A binder for this site has to suit two kinds of chemistry at once: strands that present hydrophobic side chains and backbone hydrogen-bonding groups, and nearby arginines that carry positive charge. The target was a DNA-binding protein from Phycisphaerae, possibly just one domain of it, and the binder was an antibody Fv. Binding was never measured; every structure and outcome here was computed by a predictive model.

Target sequence: MIEENKKPLYLGAMARCLRVPATWLRAEADAGRIPHLRAGSALLFDPEVVERIVLDRLRESSTRTKGGDE

Starting antibody: VH: QVQLVQSGAEVKKPGSSVKVSCKASGGSISNYLLSWVRQAPGQGLEWMGGIIPIFGTTNYAQKFQGRVTITADESTSTAYMELSSLRSEDTAVYYCAREGELTITSSSSYYTDEGIWGQGTTVTVSS VL: QSALTQPASVSASPGQSITISCTGTSSDGVYMDYASWYQQHPGKAPKLLIFDVNKRPSGVSHRFSGSKSGNTASLTISGLQAEDEADYYCASYGGDDALVFGTGTKVTVL

Residues are numbered sequentially along each chain. H: marks the heavy chain, L: the light chain, and residues without a prefix belong to the target. Each step was made from, and compared with, the incumbent, meaning the best design so far.

The first step changed H:Leu102 to Tyr in CDR-H3, where the leucine rested against Leu37 and Ala39 on a target strand. Predicted binding was reduced. The variant could not be placed reliably on the target, so its contacts were unknown, but a long phenolic side chain may have been too bulky for the spot.

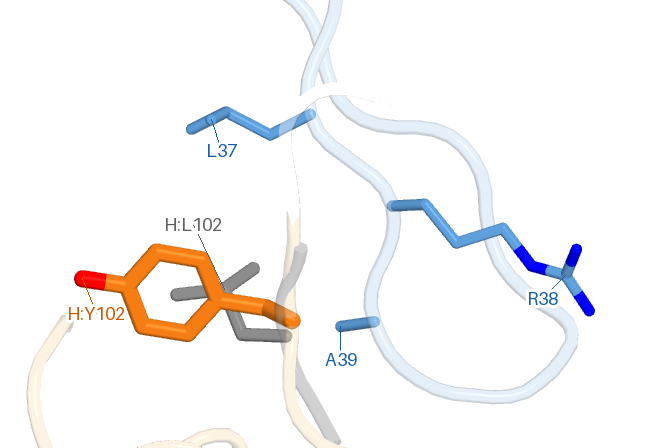
H:Leu102 to Tyr beside Leu37, Arg38 and Ala39, with the old side chain in gray, the new one in orange and target residues in blue. These views use one predicted model apiece and draw its polar contacts as dashes; the text counts only contacts that most of the models share.

Step 2 took H:Tyr111 to Glu, further along CDR-H3. The tyrosine lay against Arg38 and Gly40 and hydrogen-bonded to the Gly40 backbone. Predicted binding was essentially unchanged, and the starting design remained the incumbent. Despite the positive charge of Arg38, the glutamate found no lasting partner. H:Ile52 also lost touch with Ala39, while H:Glu99 lost its contact with Gly40 and its hydrogen bond to the Ser41 backbone, suggesting that these interactions were dispensable.

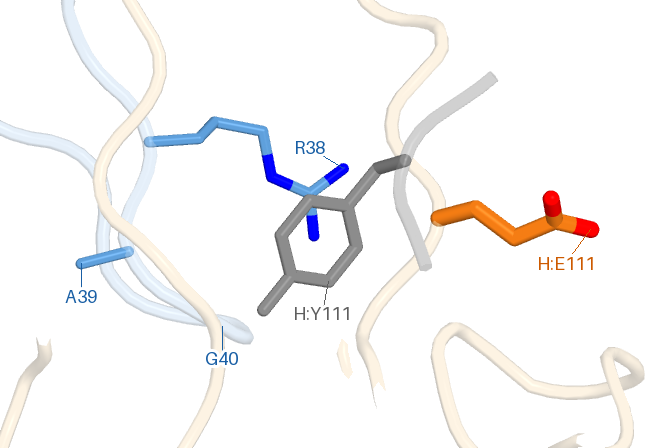
H:Tyr111 to Glu, with Arg38, Ala39 and Gly40.

In step 3, the mutation was H:Leu102 to Phe, again replacing the side chain that met Leu37 and Ala39. This variant was inferior by the score and had no dependable binding mode. Phenylalanine lacks tyrosine's hydroxyl, so the size or flat shape of the ring was the likelier problem for both.

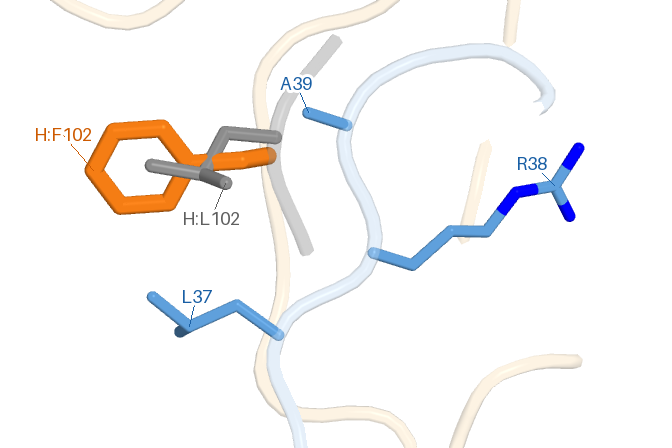
H:Leu102 to Phe, next to Leu37, Arg38 and Ala39.

Step 4 combined H:Leu102 to Tyr with L:Tyr34 to Met. The leucine touched Leu37 and Ala39, while the CDR-L1 tyrosine leaned on Arg26 and Leu43 and hydrogen-bonded to Arg26. The pair reduced predicted binding and left the geometry of the complex uncertain. Since the heavy-chain mutation had been unfavorable alone, all that could be said of the methionine was that it did not rescue it.

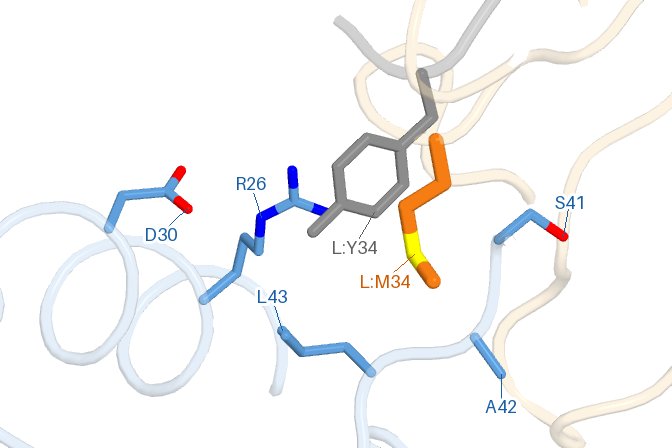
L:Tyr34 to Met, with Arg26, Asp30, Ser41, Ala42 and Leu43.

Step 5 changed H:Leu33 to Lys in CDR-H1 and H:Glu99 to Thr in CDR-H3. The leucine sat against Ala39; the glutamate touched Gly40 and hydrogen-bonded to both the backbone and the side chain of Ser41. Predicted binding was greatly reduced, and no trustworthy arrangement emerged. A charge beside Ala39 could have been costly, and threonine may have been too short to reach Ser41, but the two effects could not be separated.

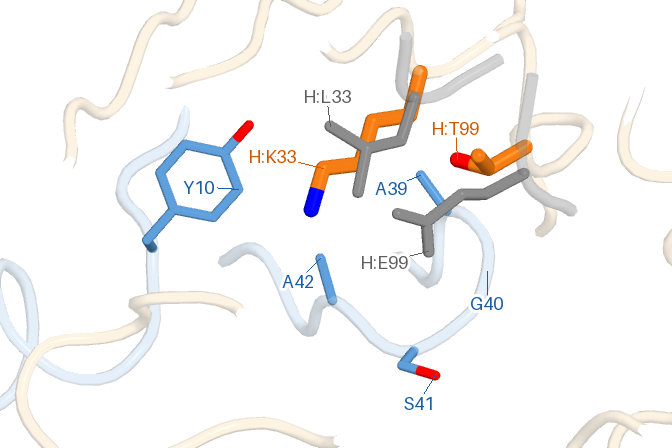
H:Leu33 to Lys and H:Glu99 to Thr, with Tyr10 and the stretch from Ala39 to Ala42.

Step 6 changed H:Ile104 to Val, at a CDR-H3 position in contact with Leu37. By the score it was about level with the incumbent, and it was not kept. Valine still reached Leu37, although H:Glu99 slipped away from Gly40. A slightly smaller hydrophobic side chain apparently did the same job.

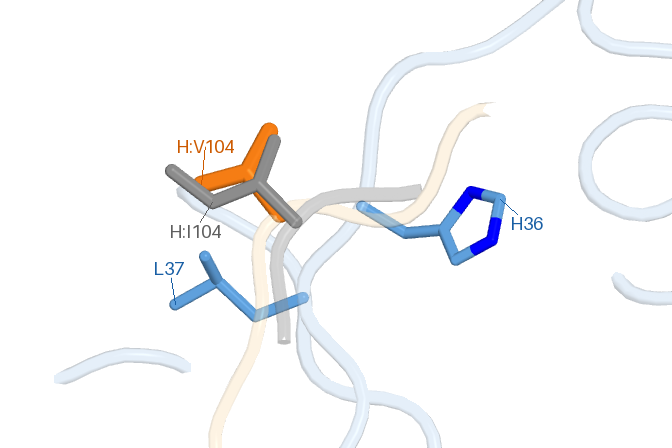
H:Ile104 to Val beside His36 and Leu37.

Step 7 paired H:Ile104 to Glu with H:Ser108 to Gly in the same loop. The isoleucine rested on Leu37, whereas the serine only grazed Arg38. The result was far inferior by the score, with no reliable contacts to inspect. A carboxylate would be a poor partner for leucine, and glycine may have loosened the loop; either or both could have been responsible.

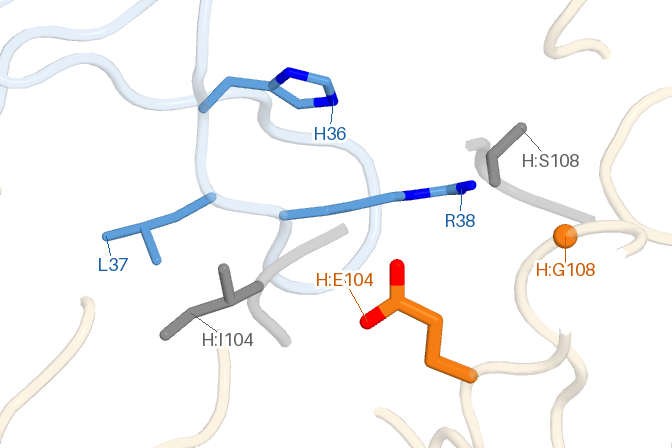
H:Ile104 to Glu and H:Ser108 to Gly, with the variant overlaid on the earlier design's pose near His36, Leu37 and Arg38.

Step 8 changed H:Tyr111 to Gln, putting a neutral amide in place of the ring that met Arg38 and Gly40. Predicted binding hardly moved. Glutamine made no persistent contact, and H:Ile52 and H:Glu99 lost the same interactions as in step 2, while L:Asp97 in CDR-L3 gained a salt bridge to Arg16. The similar outcomes for glutamine and glutamate suggested that charge mattered little here.

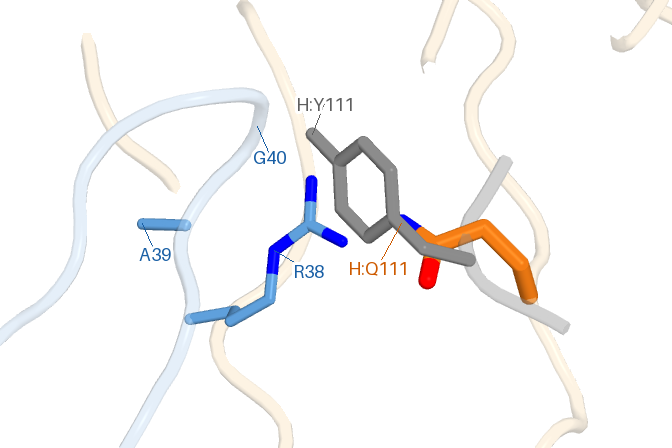
H:Tyr111 to Gln, shown with Arg38, Ala39 and Gly40.

In step 9, H:Leu102 to Glu put an acid where the leucine had met Leu37 and Ala39. Predicted binding was sharply reduced, and the model could not settle on a placement. Stripping water from a charge next to nonpolar side chains is expensive, which could explain why glutamate fared even worse than the aromatic residues.

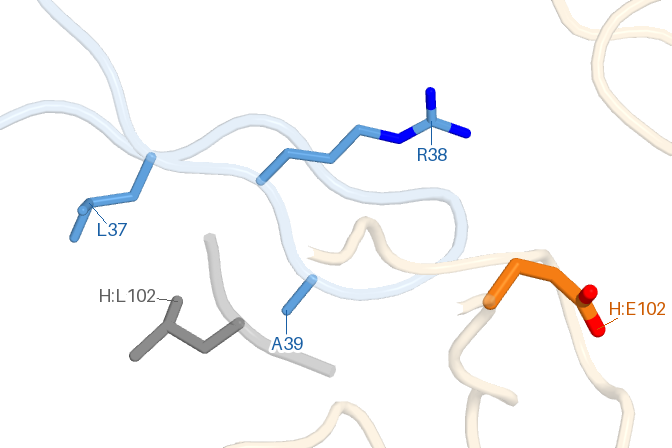
H:Leu102 to Glu, with the variant superimposed on the earlier design's pose beside Leu37, Arg38 and Ala39.

Step 10 took H:Tyr111 to Phe, keeping the ring that lay against Arg38 and Gly40 but removing the hydroxyl that bonded to the Gly40 backbone. The variant was roughly equivalent by the score. Phenylalanine held no stable contact with the target, so the hydroxyl may have positioned the ring without adding much to predicted binding.

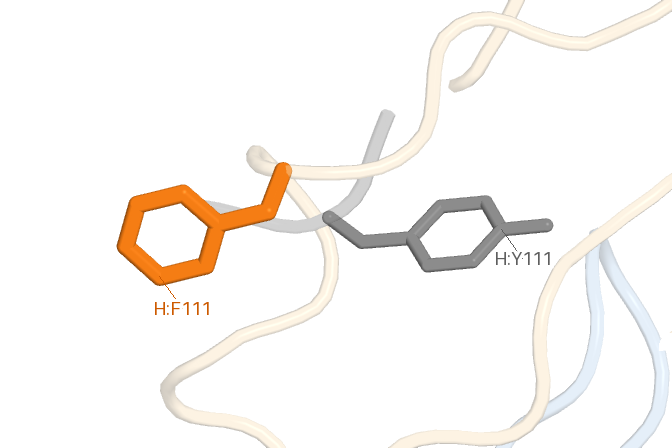
H:Tyr111 to Phe, with the old binder overlaid on the new pose and no target residue near enough to draw.

Step 11 changed H:Gly100 to Leu, at a CDR-H3 residue whose backbone hydrogen-bonded to the backbone of Gly40. This proved inferior by the score, and the variant's position on the target was unclear. Glycine may have allowed a close approach, or a loop shape, that leucine could not.

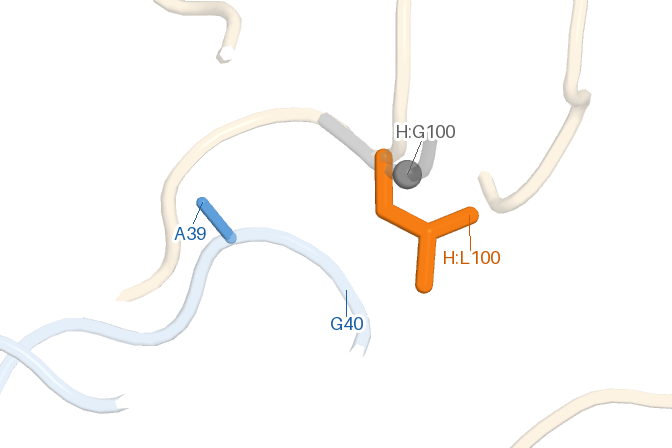
H:Gly100 to Leu near Ala39 and Gly40.

With step 12, H:Tyr111 to Arg placed a positive charge where the tyrosine had touched Arg38 and Gly40. Predicted binding was about unchanged, so the starting design was still the incumbent. Arginine did not engage the target consistently, and the surrounding contacts shifted as they had with glutamine, including the new salt bridge from L:Asp97 to Arg16. Acidic, neutral, aromatic and basic replacements had now all been tolerated, implying that this side chain contributed little.

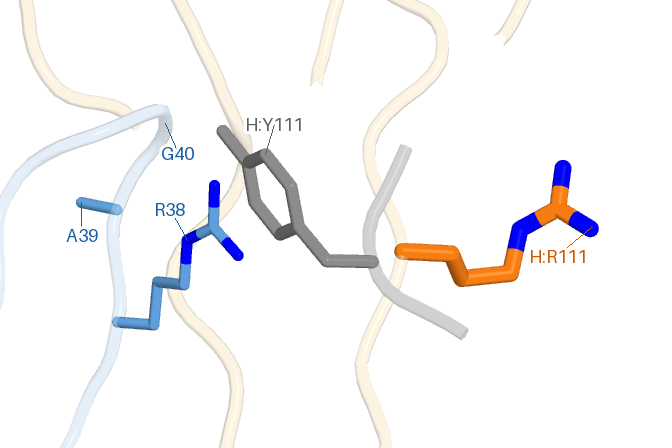
H:Tyr111 to Arg alongside Arg38, Ala39 and Gly40.

Step 13 combined H:Ile104 to Trp with L:Tyr34 to Asp. The isoleucine touched Leu37; the tyrosine lay against Leu43 and Arg26 and hydrogen-bonded to the latter. Predicted binding was improved, and both mutations entered the incumbent.

Tryptophan spread across Pro35, His36 and Leu37, while the aspartate only brushed Arg26 and Ser41. Nearby, L:Asp52 in CDR-L2 gained a salt bridge to Arg26 and a backbone hydrogen bond to Ser41, and the backbone of L:Asp33 bonded to Arg26. Contacts were lost between H:Ile52 and Ala39, H:Thr57 and Tyr10, and H:Glu99 and Gly40. Broader hydrophobic coverage and a more acidic setting for Arg26 were both plausible reasons for the gain, but neither mutation was tested alone.

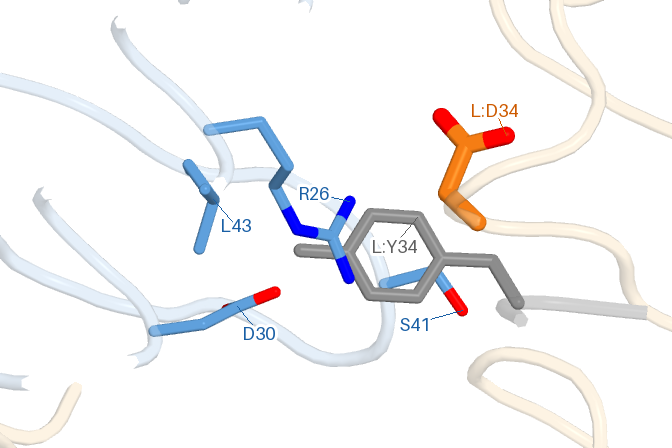
L:Tyr34 to Asp, with Arg26, Asp30, Ser41 and Leu43.

Step 14 changed H:Phe55 to Tyr in CDR-H2, where the ring sat against Pro8 and Leu37. The variant was superior by the score and became the incumbent. Tyrosine kept the Pro8 contact, lost the one with Leu37 and showed no new hydrogen bond, so the contacts did not explain the gain.

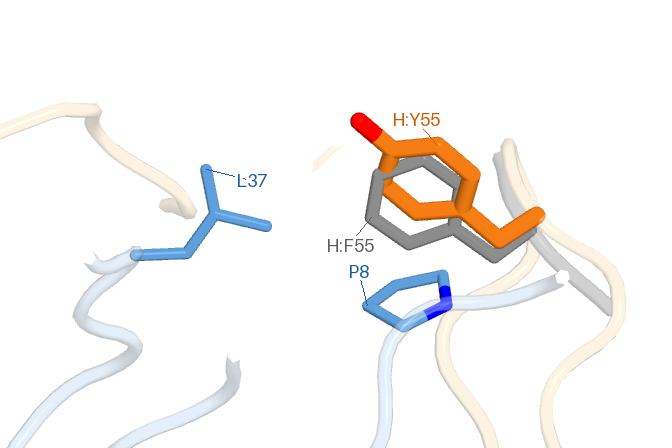
H:Phe55 to Tyr, with Pro8 and Leu37.

Step 15 took H:Thr105 to His in CDR-H3. The threonine lay against His36 and Arg38, and its backbone hydrogen-bonded to that of His36. The mutation improved predicted binding and was kept. Histidine preserved those interactions, and the differences appeared elsewhere: H:Trp104 reached Val49, and L:Asp33 and L:Asp34 settled against Arg26. Meanwhile H:Leu33 left Ala39, and L:Asp33 lost its backbone bond to Arg26. Histidine may have helped indirectly, by adjusting how the loops sat on the target.

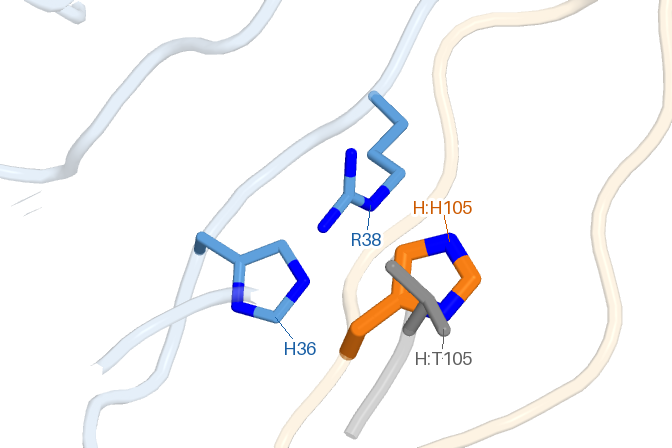
H:Thr105 to His beside His36 and Arg38.

That design was the best overall, far superior to the start by the score, with a confidently predicted interface. It carried H:Phe55 to Tyr, H:Ile104 to Trp, H:Thr105 to His and L:Tyr34 to Asp.

Final antibody: VH: QVQLVQSGAEVKKPGSSVKVSCKASGGSISNYLLSWVRQAPGQGLEWMGGIIPIYGTTNYAQKFQGRVTITADESTSTAYMELSSLRSEDTAVYYCAREGELTWHSSSSYYTDEGIWGQGTTVTVSS VL: QSALTQPASVSASPGQSITISCTGTSSDGVYMDDASWYQQHPGKAPKLLIFDVNKRPSGVSHRFSGSKSGNTASLTISGLQAEDEADYYCASYGGDDALVFGTGTKVTVL

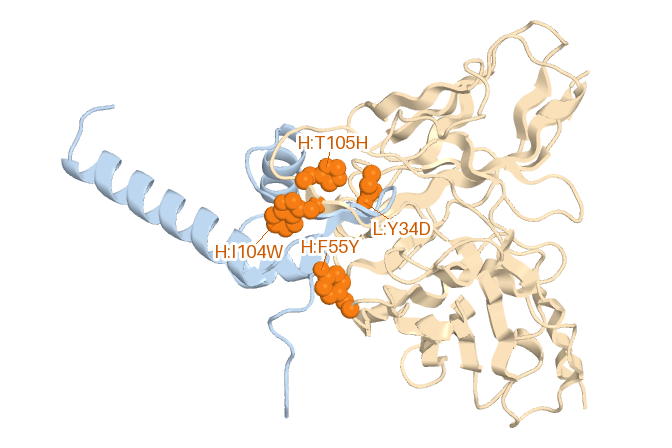
The whole final complex, with the target in pale blue, the binder in pale orange and side chains that differ from the start as orange spheres.

The predictions favored a CDR-H3 running along the target strand, with backbone-to-backbone hydrogen bonds from H:Thr103 to Arg38 and from H:His105 to His36. Against Leu37, the medium-sized aliphatic H:Leu102 beat every replacement tried. Its neighbor H:Trp104 showed room for a large hydrophobic group, which finally touched Pro35, Leu37, Asp46 and Val49. H:His105 was preferred over threonine, and H:Tyr55, against Pro8, over phenylalanine.

On the light chain, the favored design met arginines with acids. L:Asp34 ended in a salt bridge with Arg26, L:Asp52 with Arg26 and Arg38, and L:Asp97 with Arg16, although the benefit of L:Asp34 was never separated from that of H:Trp104.

H:Tyr111 could be varied with little effect in the starting design. What the predictions disfavored was an aromatic ring or, especially, an acid in place of H:Leu102, and leucine's bulk in place of H:Gly100. They also argued strongly against both pairs of mutations that put a charge on a hydrophobic contact: H:Leu33 to Lys with H:Glu99 to Thr, and H:Ile104 to Glu with H:Ser108 to Gly.